Our target is a RelE/ParE family toxin of a type II toxin-antitoxin system, from the Erythrobacter/Porphyrobacter group.

The target sequence: MTAATRYSQAARGDLLDIWLHIAADDVTAADNQLGRLEAAVTRLRDFPDIGHHREDAGRSLRVLLQDSFLIIYRHEPDAGVVTIERIVHGSRNLTAIFDA

The starting nanobody, numbered sequentially along its chain: EVQLLESGGGLVQAGDSLRLSCAASGRTDDIFSMGWFRQAPGKEREFVAAILTFSGRAYYADSVKGRFTISRDNAKNTVYLQMNSLKPEDTAIYYCAASESINPVRISRLEKYDYWGQGTQVTVSS

Predicted structure:
């Protein structure tokens, strides 16, 4: 079953931050990193539940590691949608990311 | 869906400048790149320029580098193509295109683009 994927506004900001950080040294490397992140998101369209399940923030979240980045997402099976909520460096504290 | 509307085409003399506009409307939140392709009579549609919506990074075909500039109005989901030092070989129908892919590596390939405008004619006479 193939789910639709969407990027949240916060995830769009995360993509910009990732690209800018890498592109300061190497634009080609920055472009390639986004390609690998998209490939990982594409796998979630076919296999939306492969990420590790997290309920820490009272929301049903899953986390998938790609390179040094955590793709934080939720899957809504009834809607057939995967929403990419954040993409952050793997050392970040997930609770701090969802600052309430 | 996303709709693209080009404007700004016309007839000009070699050496002149012309500015094309492409306004995107509809569900534009998922558009990560916008660009321009062109098709001369008897030829295949070819890449001209593109811009990433999230970073503003621009990419150009070798044949237009230094003469054409792509830019984006962040507030209006509109991209522009400033075409300077126009040559007769720039004569073509110019098409606006938009993509939902975040991957910039294949930005010059036609199949990357999900949405297309109807095109605007640019004619450069000698």
């Amino acid at each position: 079953m193939t789910a639709a994927t969407r990027y949240s506004q916060a995830a769009r900001g995360d993509l910009l931050d990732i690209w800018l950080h890498i592109a300061a040294d190497d634009v080609t490397a920055a472009d390639n990193q986004l390609g690998r992140l998209e490939a990982a998101v594409t796998r979630l369209r076919d296999f939306p539940d492969i990420g590790h399940h997290r309920e820490d923030a009272g929301r049903s979240l899953r986390v998938l590691l790609q390179d040094s980045f955590l793709i934080i997402y939720r899957h809504e099976p009834d809607a057939g949608v995967v929403t990419i909520e954040r993409i952050v460096h793997g050392s970040r504290n997930l609770t701090a990311i969802f600052d309430a | 869906e996303v709709q693209l509307l080009e404007s700004g085409g016309g007839l000009v003399q070699a050496g002149d400048s012309l500015r094309l506009s492409c306004a995107a409307s509809g569900r534009t939140d998922d558009i990560f790149s916008m660009g321009w392709f062109r098709q001369a009579p008897g030829k295949e549609r070819e890449f001209v320029a593109a811009i990433l919506t999230f970073s503003g990074r621009a990419y150009y075909a070798d044949s237009v580098k230094g003469r054409f500039t792509i830019s984006r109005d962040n507030a209006k989901n509109t991209v522009y193509l400033q075409m300077n030092s126009l040559k007769p070989e720039d004569t073509a129908i110019y098409y606006c295109a938009a993509s939902e892919s975040i991957n910039p590596v294949r930005i010059s390939r036609l199949e990357k683009y999900d949405y297309w405008g109807q095109g605007t004619q640019v004619t450069v006479s000698s």

Every structure here was predicted, and every binding outcome was inferred from those models without any measurement.

We begin with D29F, in the binder's CDR1, where Asp29 made only a backbone hydrogen bond to target Arg12. The change was predicted to boost binding. Phe29 kept that bond and packed against target Gln9 and Arg12, probably helping by covering the hydrocarbon stretches of these long polar side chains. This mutant became the best design so far.

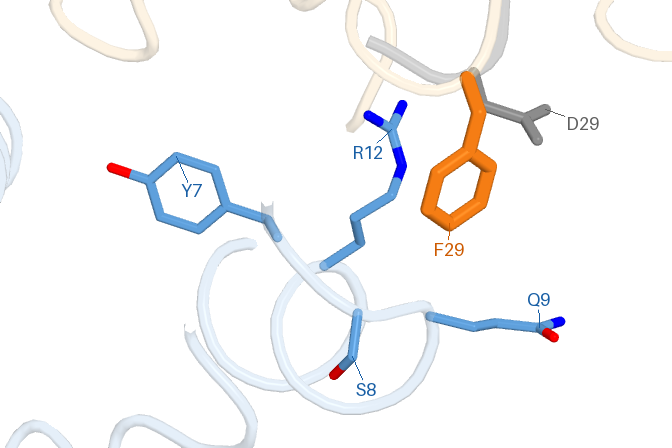
D29F beside target Gln9 and Arg12, with the old side chain gray, the new one orange and target residues blue. Here and below, any dashes link polar atoms that lie close in one sampled model; the text counts only contacts that most of the models share.

Now to CDR3 and V105T. Valine here rested against target Asp31. The predicted effect was strongly negative, and valine stayed. Threonine, nearly the same shape but with a hydroxyl replacing a methyl, still touched Asp31, so the contacts did not explain the drop.

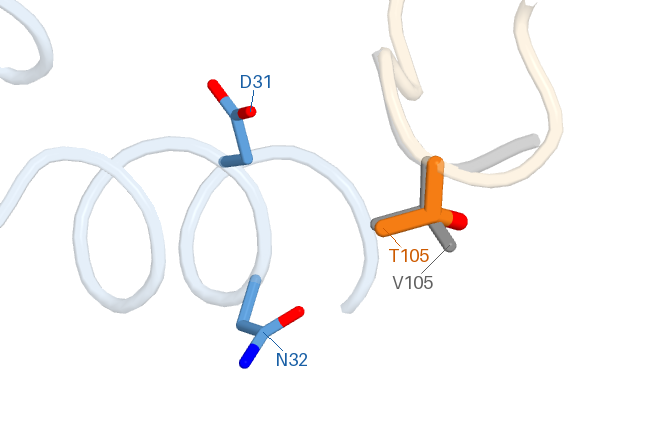
V105T with target Asp31 and Asn32.

N103D/L110A/E111D changed three CDR3 residues. Asn103 lay against target Gly35 and Glu38, while the other two had no consistent target contact. The combination was computed to be highly unfavorable and was dropped. Asp103 still touched Gly35 and made a backbone hydrogen bond to Glu38; Ala110 and Asp111 stayed off the target. An acid near Glu38 was one suspect, but this mutant could not separate the three changes.

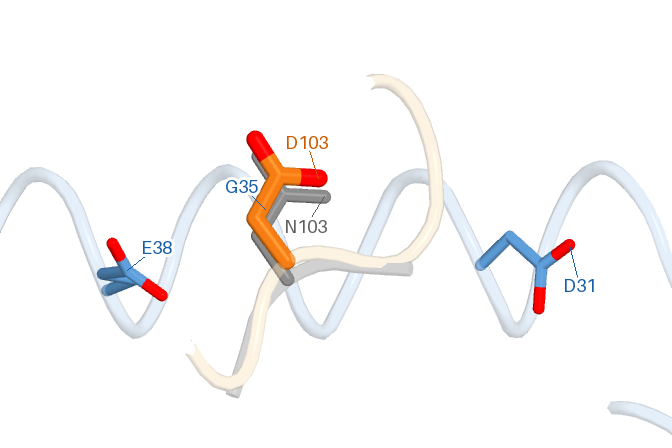
N103D among target Asp31, Gly35 and Glu38.

F29L/N103K replaced both the ring lying on target Gln9 and Arg12 and the asparagine on target Gly35 and Glu38. The pair was predicted to diminish binding sharply. No reliable bound arrangement emerged. Leucine may have covered too little surface, or lysine may have been too long, despite its complementary charge.

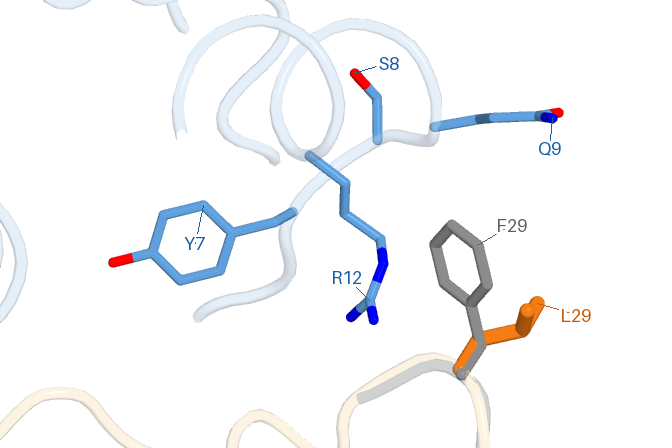
F29L near target Gln9 and Arg12, with the mutant laid onto the earlier design's pose.

What about N103D alone, at that same contact with target Gly35 and Glu38? The predicted effect was negative, and large. Aspartate kept both contacts and added a backbone hydrogen bond to Glu38. In this setting, bringing a carboxylate toward an acidic stretch of helix may have cost more than the bond returned. Asn103 remained.

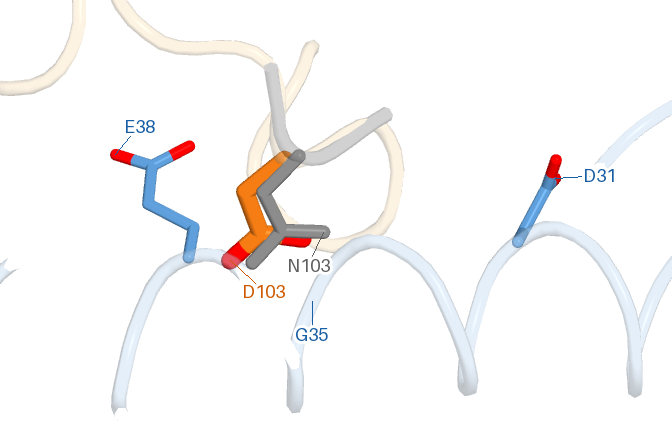
N103D with target Asp31, Gly35 and Glu38.

Over in CDR2, R57H replaced an arginine that leaned on target Trp19. Predicted binding was essentially unchanged, and the change was not kept. Histidine also lay against the tryptophan, and binder Leu52 joined it there. Either side chain apparently offered a suitable flat surface for the indole ring.

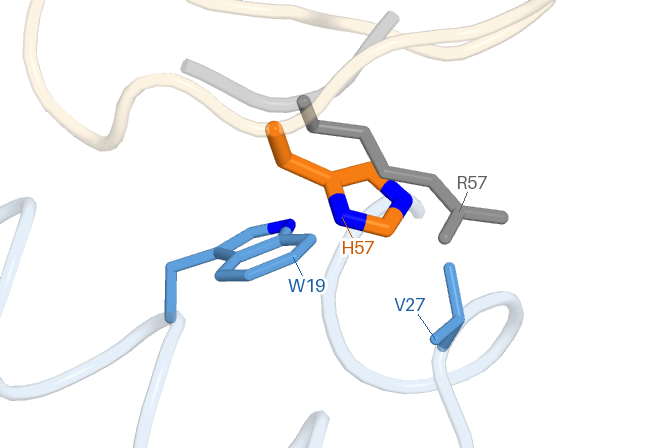
R57H with target Trp19 and Val27.

R57H/S108N paired that change on target Trp19 with one at a CDR3 serine lacking any lasting target contact. The computed effect was neutral, leaving D29F the best design so far. His57 touched target Trp19 and Val27, while Asn108 stayed out of the interface, consistent with both positions tolerating these changes.

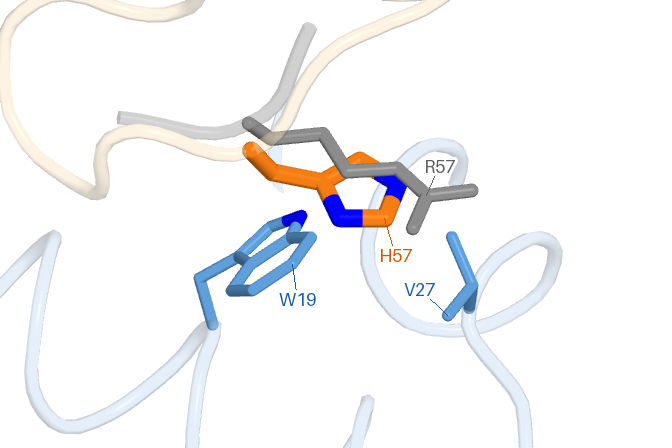
R57H, from the double mutant, beside target Trp19 and Val27.

Next came I102Y. This CDR3 isoleucine nestled among target Tyr7, Leu15 and Glu38, and its backbone hydrogen-bonded to Glu38. Tyrosine was computed to be very unfavorable and was discarded. The model could no longer place the nanobody with confidence. Most likely, a space suited to a compact, branched hydrocarbon could not take a long ring tipped with a hydroxyl.

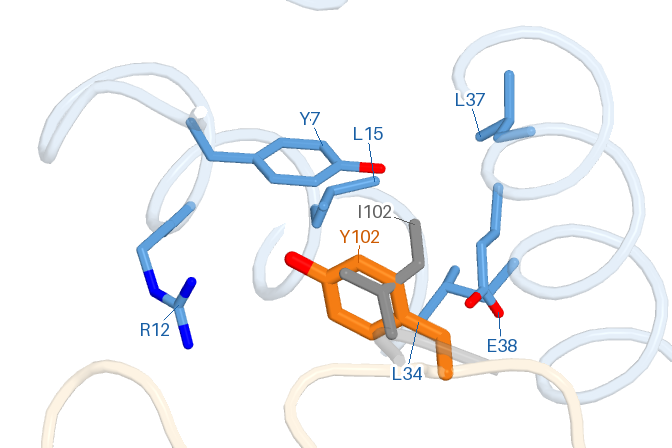
I102Y surrounded by target residues including Tyr7, Leu15, Leu34 and Glu38.

R57H/N103D/V105T brought together three changes we have already met, at residues touching target Trp19, Gly35 and Glu38, and Asp31, respectively. Together they were predicted to boost binding, and this became the best design so far. His57 stayed on Trp19, and Asp103 kept its contacts despite sitting near the like charge of Glu38. Thr105 touched target Asn32 as well as Asp31, and binder Tyr59 gained packing against Asp31.

Notice that, taken singly, one of these changes had been neutral and two strongly unfavorable. Perhaps they let the loops settle differently together, but the contacts did not fully explain the reversal, and no one change could take the credit.

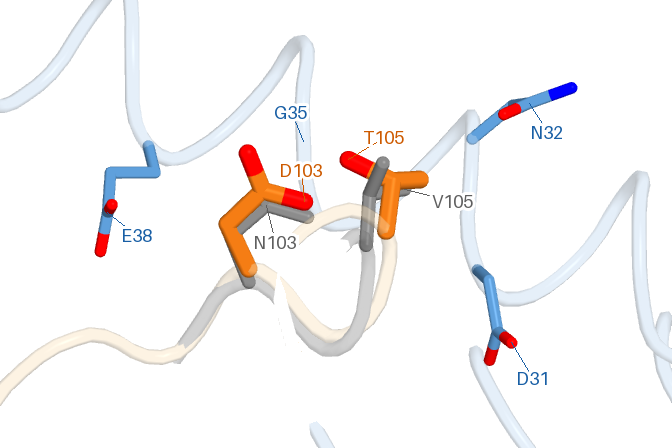
N103D and V105T along target Asp31, Asn32, Gly35 and Glu38.

From that design came D103N/S108N/K112I. Asp103 sat against target Gly35 and Glu38, while Ser108 and Lys112 had no regular hold on the target. Predicted binding hardly moved, so none of the changes was adopted. Asn103 made the same contacts without the charge clash, and the other two remained uninvolved. Unless the changes offset one another, the charge at 103 mattered little in this setting.

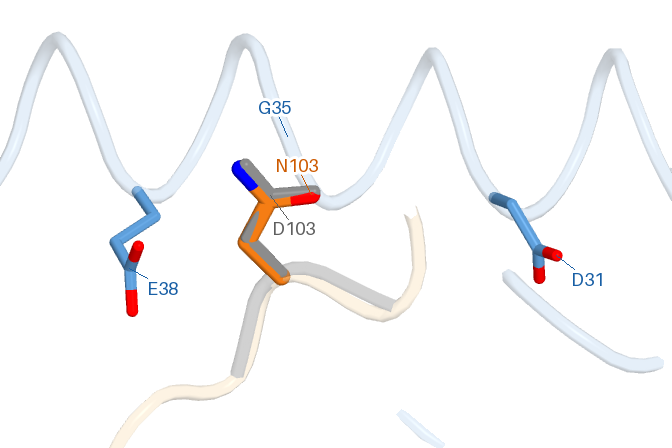
D103N with target Asp31, Gly35 and Glu38.

D103T put a branched side chain in place of that same aspartate on target Gly35 and Glu38. It was predicted to diminish binding greatly, and aspartate stayed. Thr103 hydrogen-bonded to the backbone of target Asp31 and Gly35 and packed against Leu34 and Gly35, but left Glu38. Meanwhile, binder Phe32 lost target Tyr7, and binder Pro104 lost target Leu34. The new hydrogen bonds seemed to come at the price of hydrophobic packing elsewhere.

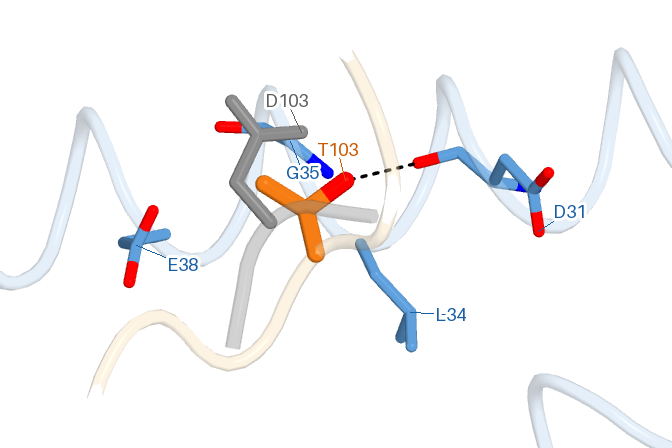
D103T among target Asp31, Leu34, Gly35 and Glu38.

Consider F32E/T105Y. In CDR1, Phe32 lay against target Tyr7 and Arg12; in CDR3, Thr105 touched target Asp31 and Asn32. The predicted effect was severely negative, and both were left as they were. No dependable complex was modelled. Glutamate might have paired with Arg12, but it removed an aromatic surface, and tyrosine may have crowded the helix. Either could have been responsible.

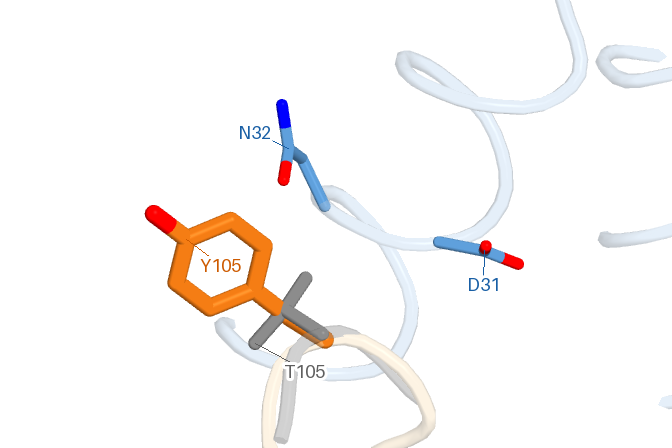
T105Y beside target Asp31 and Asn32.

S101Y/P104Y changed a CDR3 serine that hydrogen-bonded to target Glu38 and a proline that rested on target Asp31 and Leu34. This mutant was computed to be deeply unfavorable and was set aside. Its placement on the target was uncertain. Two large rings plausibly overfilled a close-fitting surface, and losing proline may also have loosened the loop.

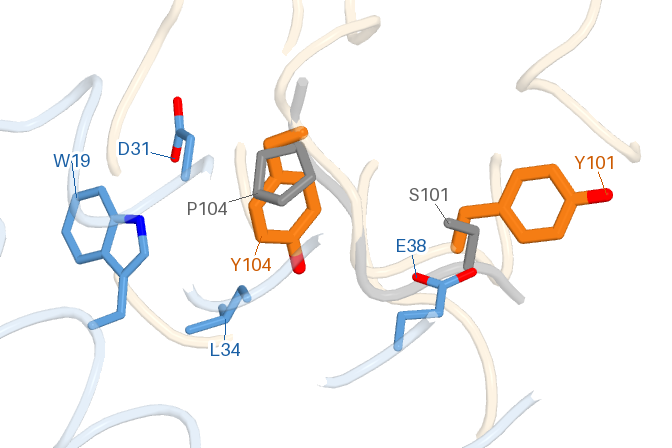
S101Y and P104Y with target Trp19, Asp31, Leu34 and Glu38.

In S55A/R106L, the CDR2 serine touched target Trp19, while the CDR3 arginine had no persistent target contact. The predicted effect was positive, giving a new best design so far. Ala55 still lay on Trp19, and Leu106 stayed off the target. Shedding a hydroxyl beside the indole may have made a better nonpolar match, though an indirect contribution from Leu106 was equally possible.

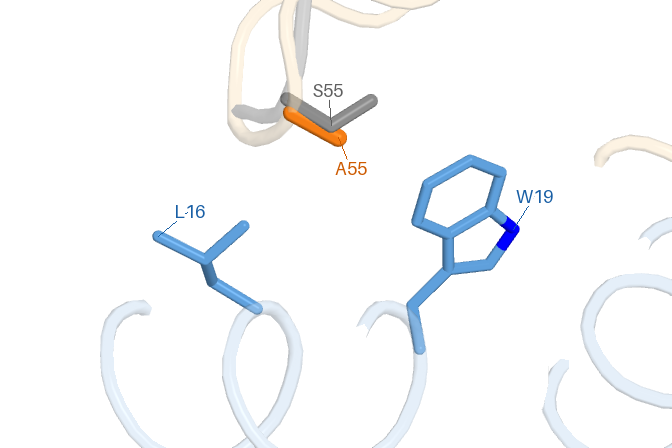
S55A beside target Leu16 and Trp19.

F29D/D103N/T105V restored three starting residues. Phe29 by now covered target Ser8, Gln9 and Arg12; Asp103 touched target Gly35 and Glu38, and Thr105 target Asp31 and Asn32. The reversion was predicted to diminish binding and was not kept. Asn103 and Val105 preserved the packing at their positions, but Asp29 retained only its backbone bond. Binder Ile31, Thr53 and Phe54 also lost their contacts with target Arg12. That pattern, along with the earlier D29F result, pointed to the missing ring, although it was not isolated here.

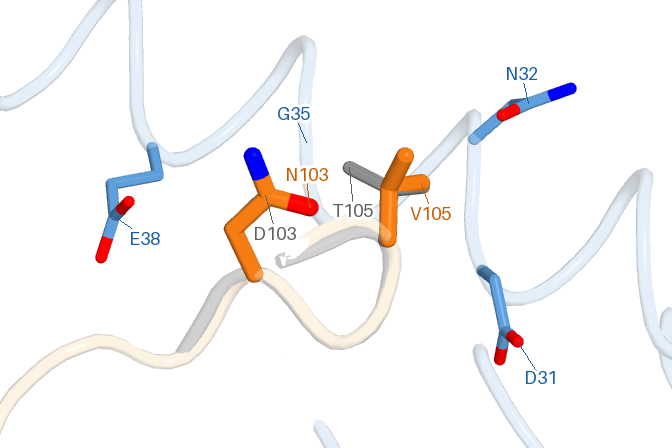
D103N and T105V along target Asp31, Asn32, Gly35 and Glu38.

Y59R/P104L replaced a CDR2 tyrosine that both hydrogen-bonded to and packed against target Asp31, along with the proline on target Asp31 and Leu34. The pair was computed to be strongly unfavorable. Yet Arg59 formed a salt bridge with Asp31, Leu104 added target Trp19 to the proline's contacts, and binder Phe32, Ile102 and Asp103 gained contacts too. Against that, binder Thr53 lost its hydrogen bond to target Arg12, and binder Phe54 came away from target Arg12 and Leu15. The binder may have shifted, giving up more in CDR2 than it gained elsewhere.

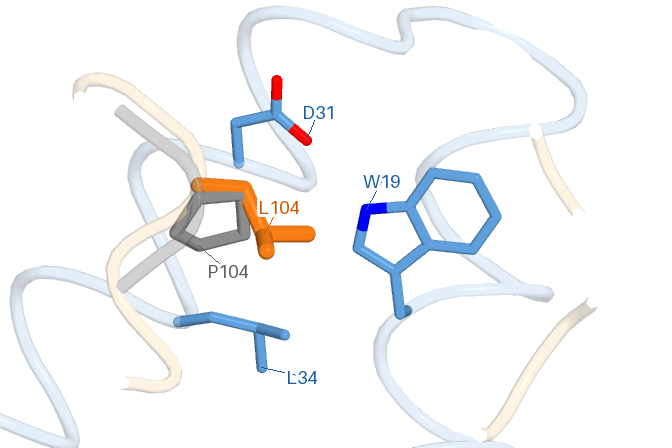
P104L with target Trp19, Asp31 and Leu34.

The best design overall was therefore the one reached with S55A/R106L, carrying D29F/S55A/R57H/N103D/V105T/R106L in all. Its interface was modelled with confidence, and it was predicted to bind far better than the starting nanobody.

Its sequence: EVQLLESGGGLVQAGDSLRLSCAASGRTFDIFSMGWFRQAPGKEREFVAAILTFAGHAYYADSVKGRFTISRDNAKNTVYLQMNSLKPEDTAIYYCAASESIDPTLISRLEKYDYWGQGTQVTVSS

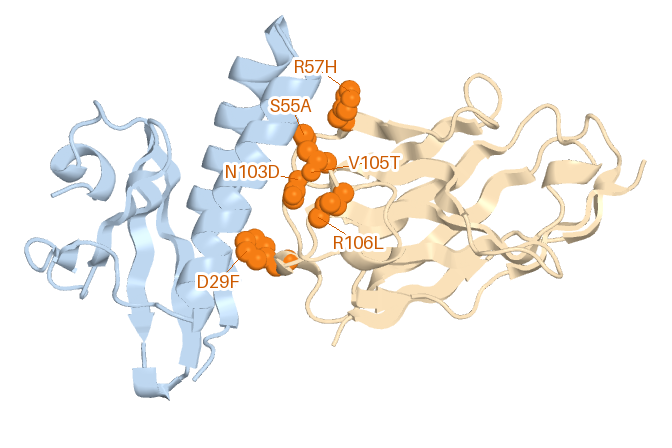
The whole final complex, with the target pale blue, the binder pale orange and side chains that differ from the start as orange spheres.

So what did this target want? Around its Arg12, the predictions favored aromatic cover: binder Phe29 reaching Ser8 and Gln9, Phe32 reaching Tyr7, and Phe54 extending onto Leu15, Leu16 and Leu34. Hydrogen bonds from the binder's Thr53 and CDR1 backbone also held Arg12, while binder Asp30 paired with target Arg6. Target Trp19 was met by binder Leu52, a small residue at 55, and histidine or arginine at 57.

Along the target helix from Asp31 to Glu38, the predictions favored binder Tyr59 on Asp31 and a run of compact CDR3 side chains: serine at 101 to hydrogen-bond with Glu38, isoleucine at 102, aspartate or asparagine at 103, proline at 104, and threonine or valine at 105. Positions 103 and 105 had to be chosen together with the rest, since Asp103 and Thr105 were favorable only in combination with each other and His57.

The predictions argued against bulky side chains anywhere from binder position 101 to 105, though only Tyr102 was tested alone, and against threonine at 103. They also disfavored mutants that gave up the CDR1 rings, or that gained a hydrogen bond or salt bridge while losing packing elsewhere.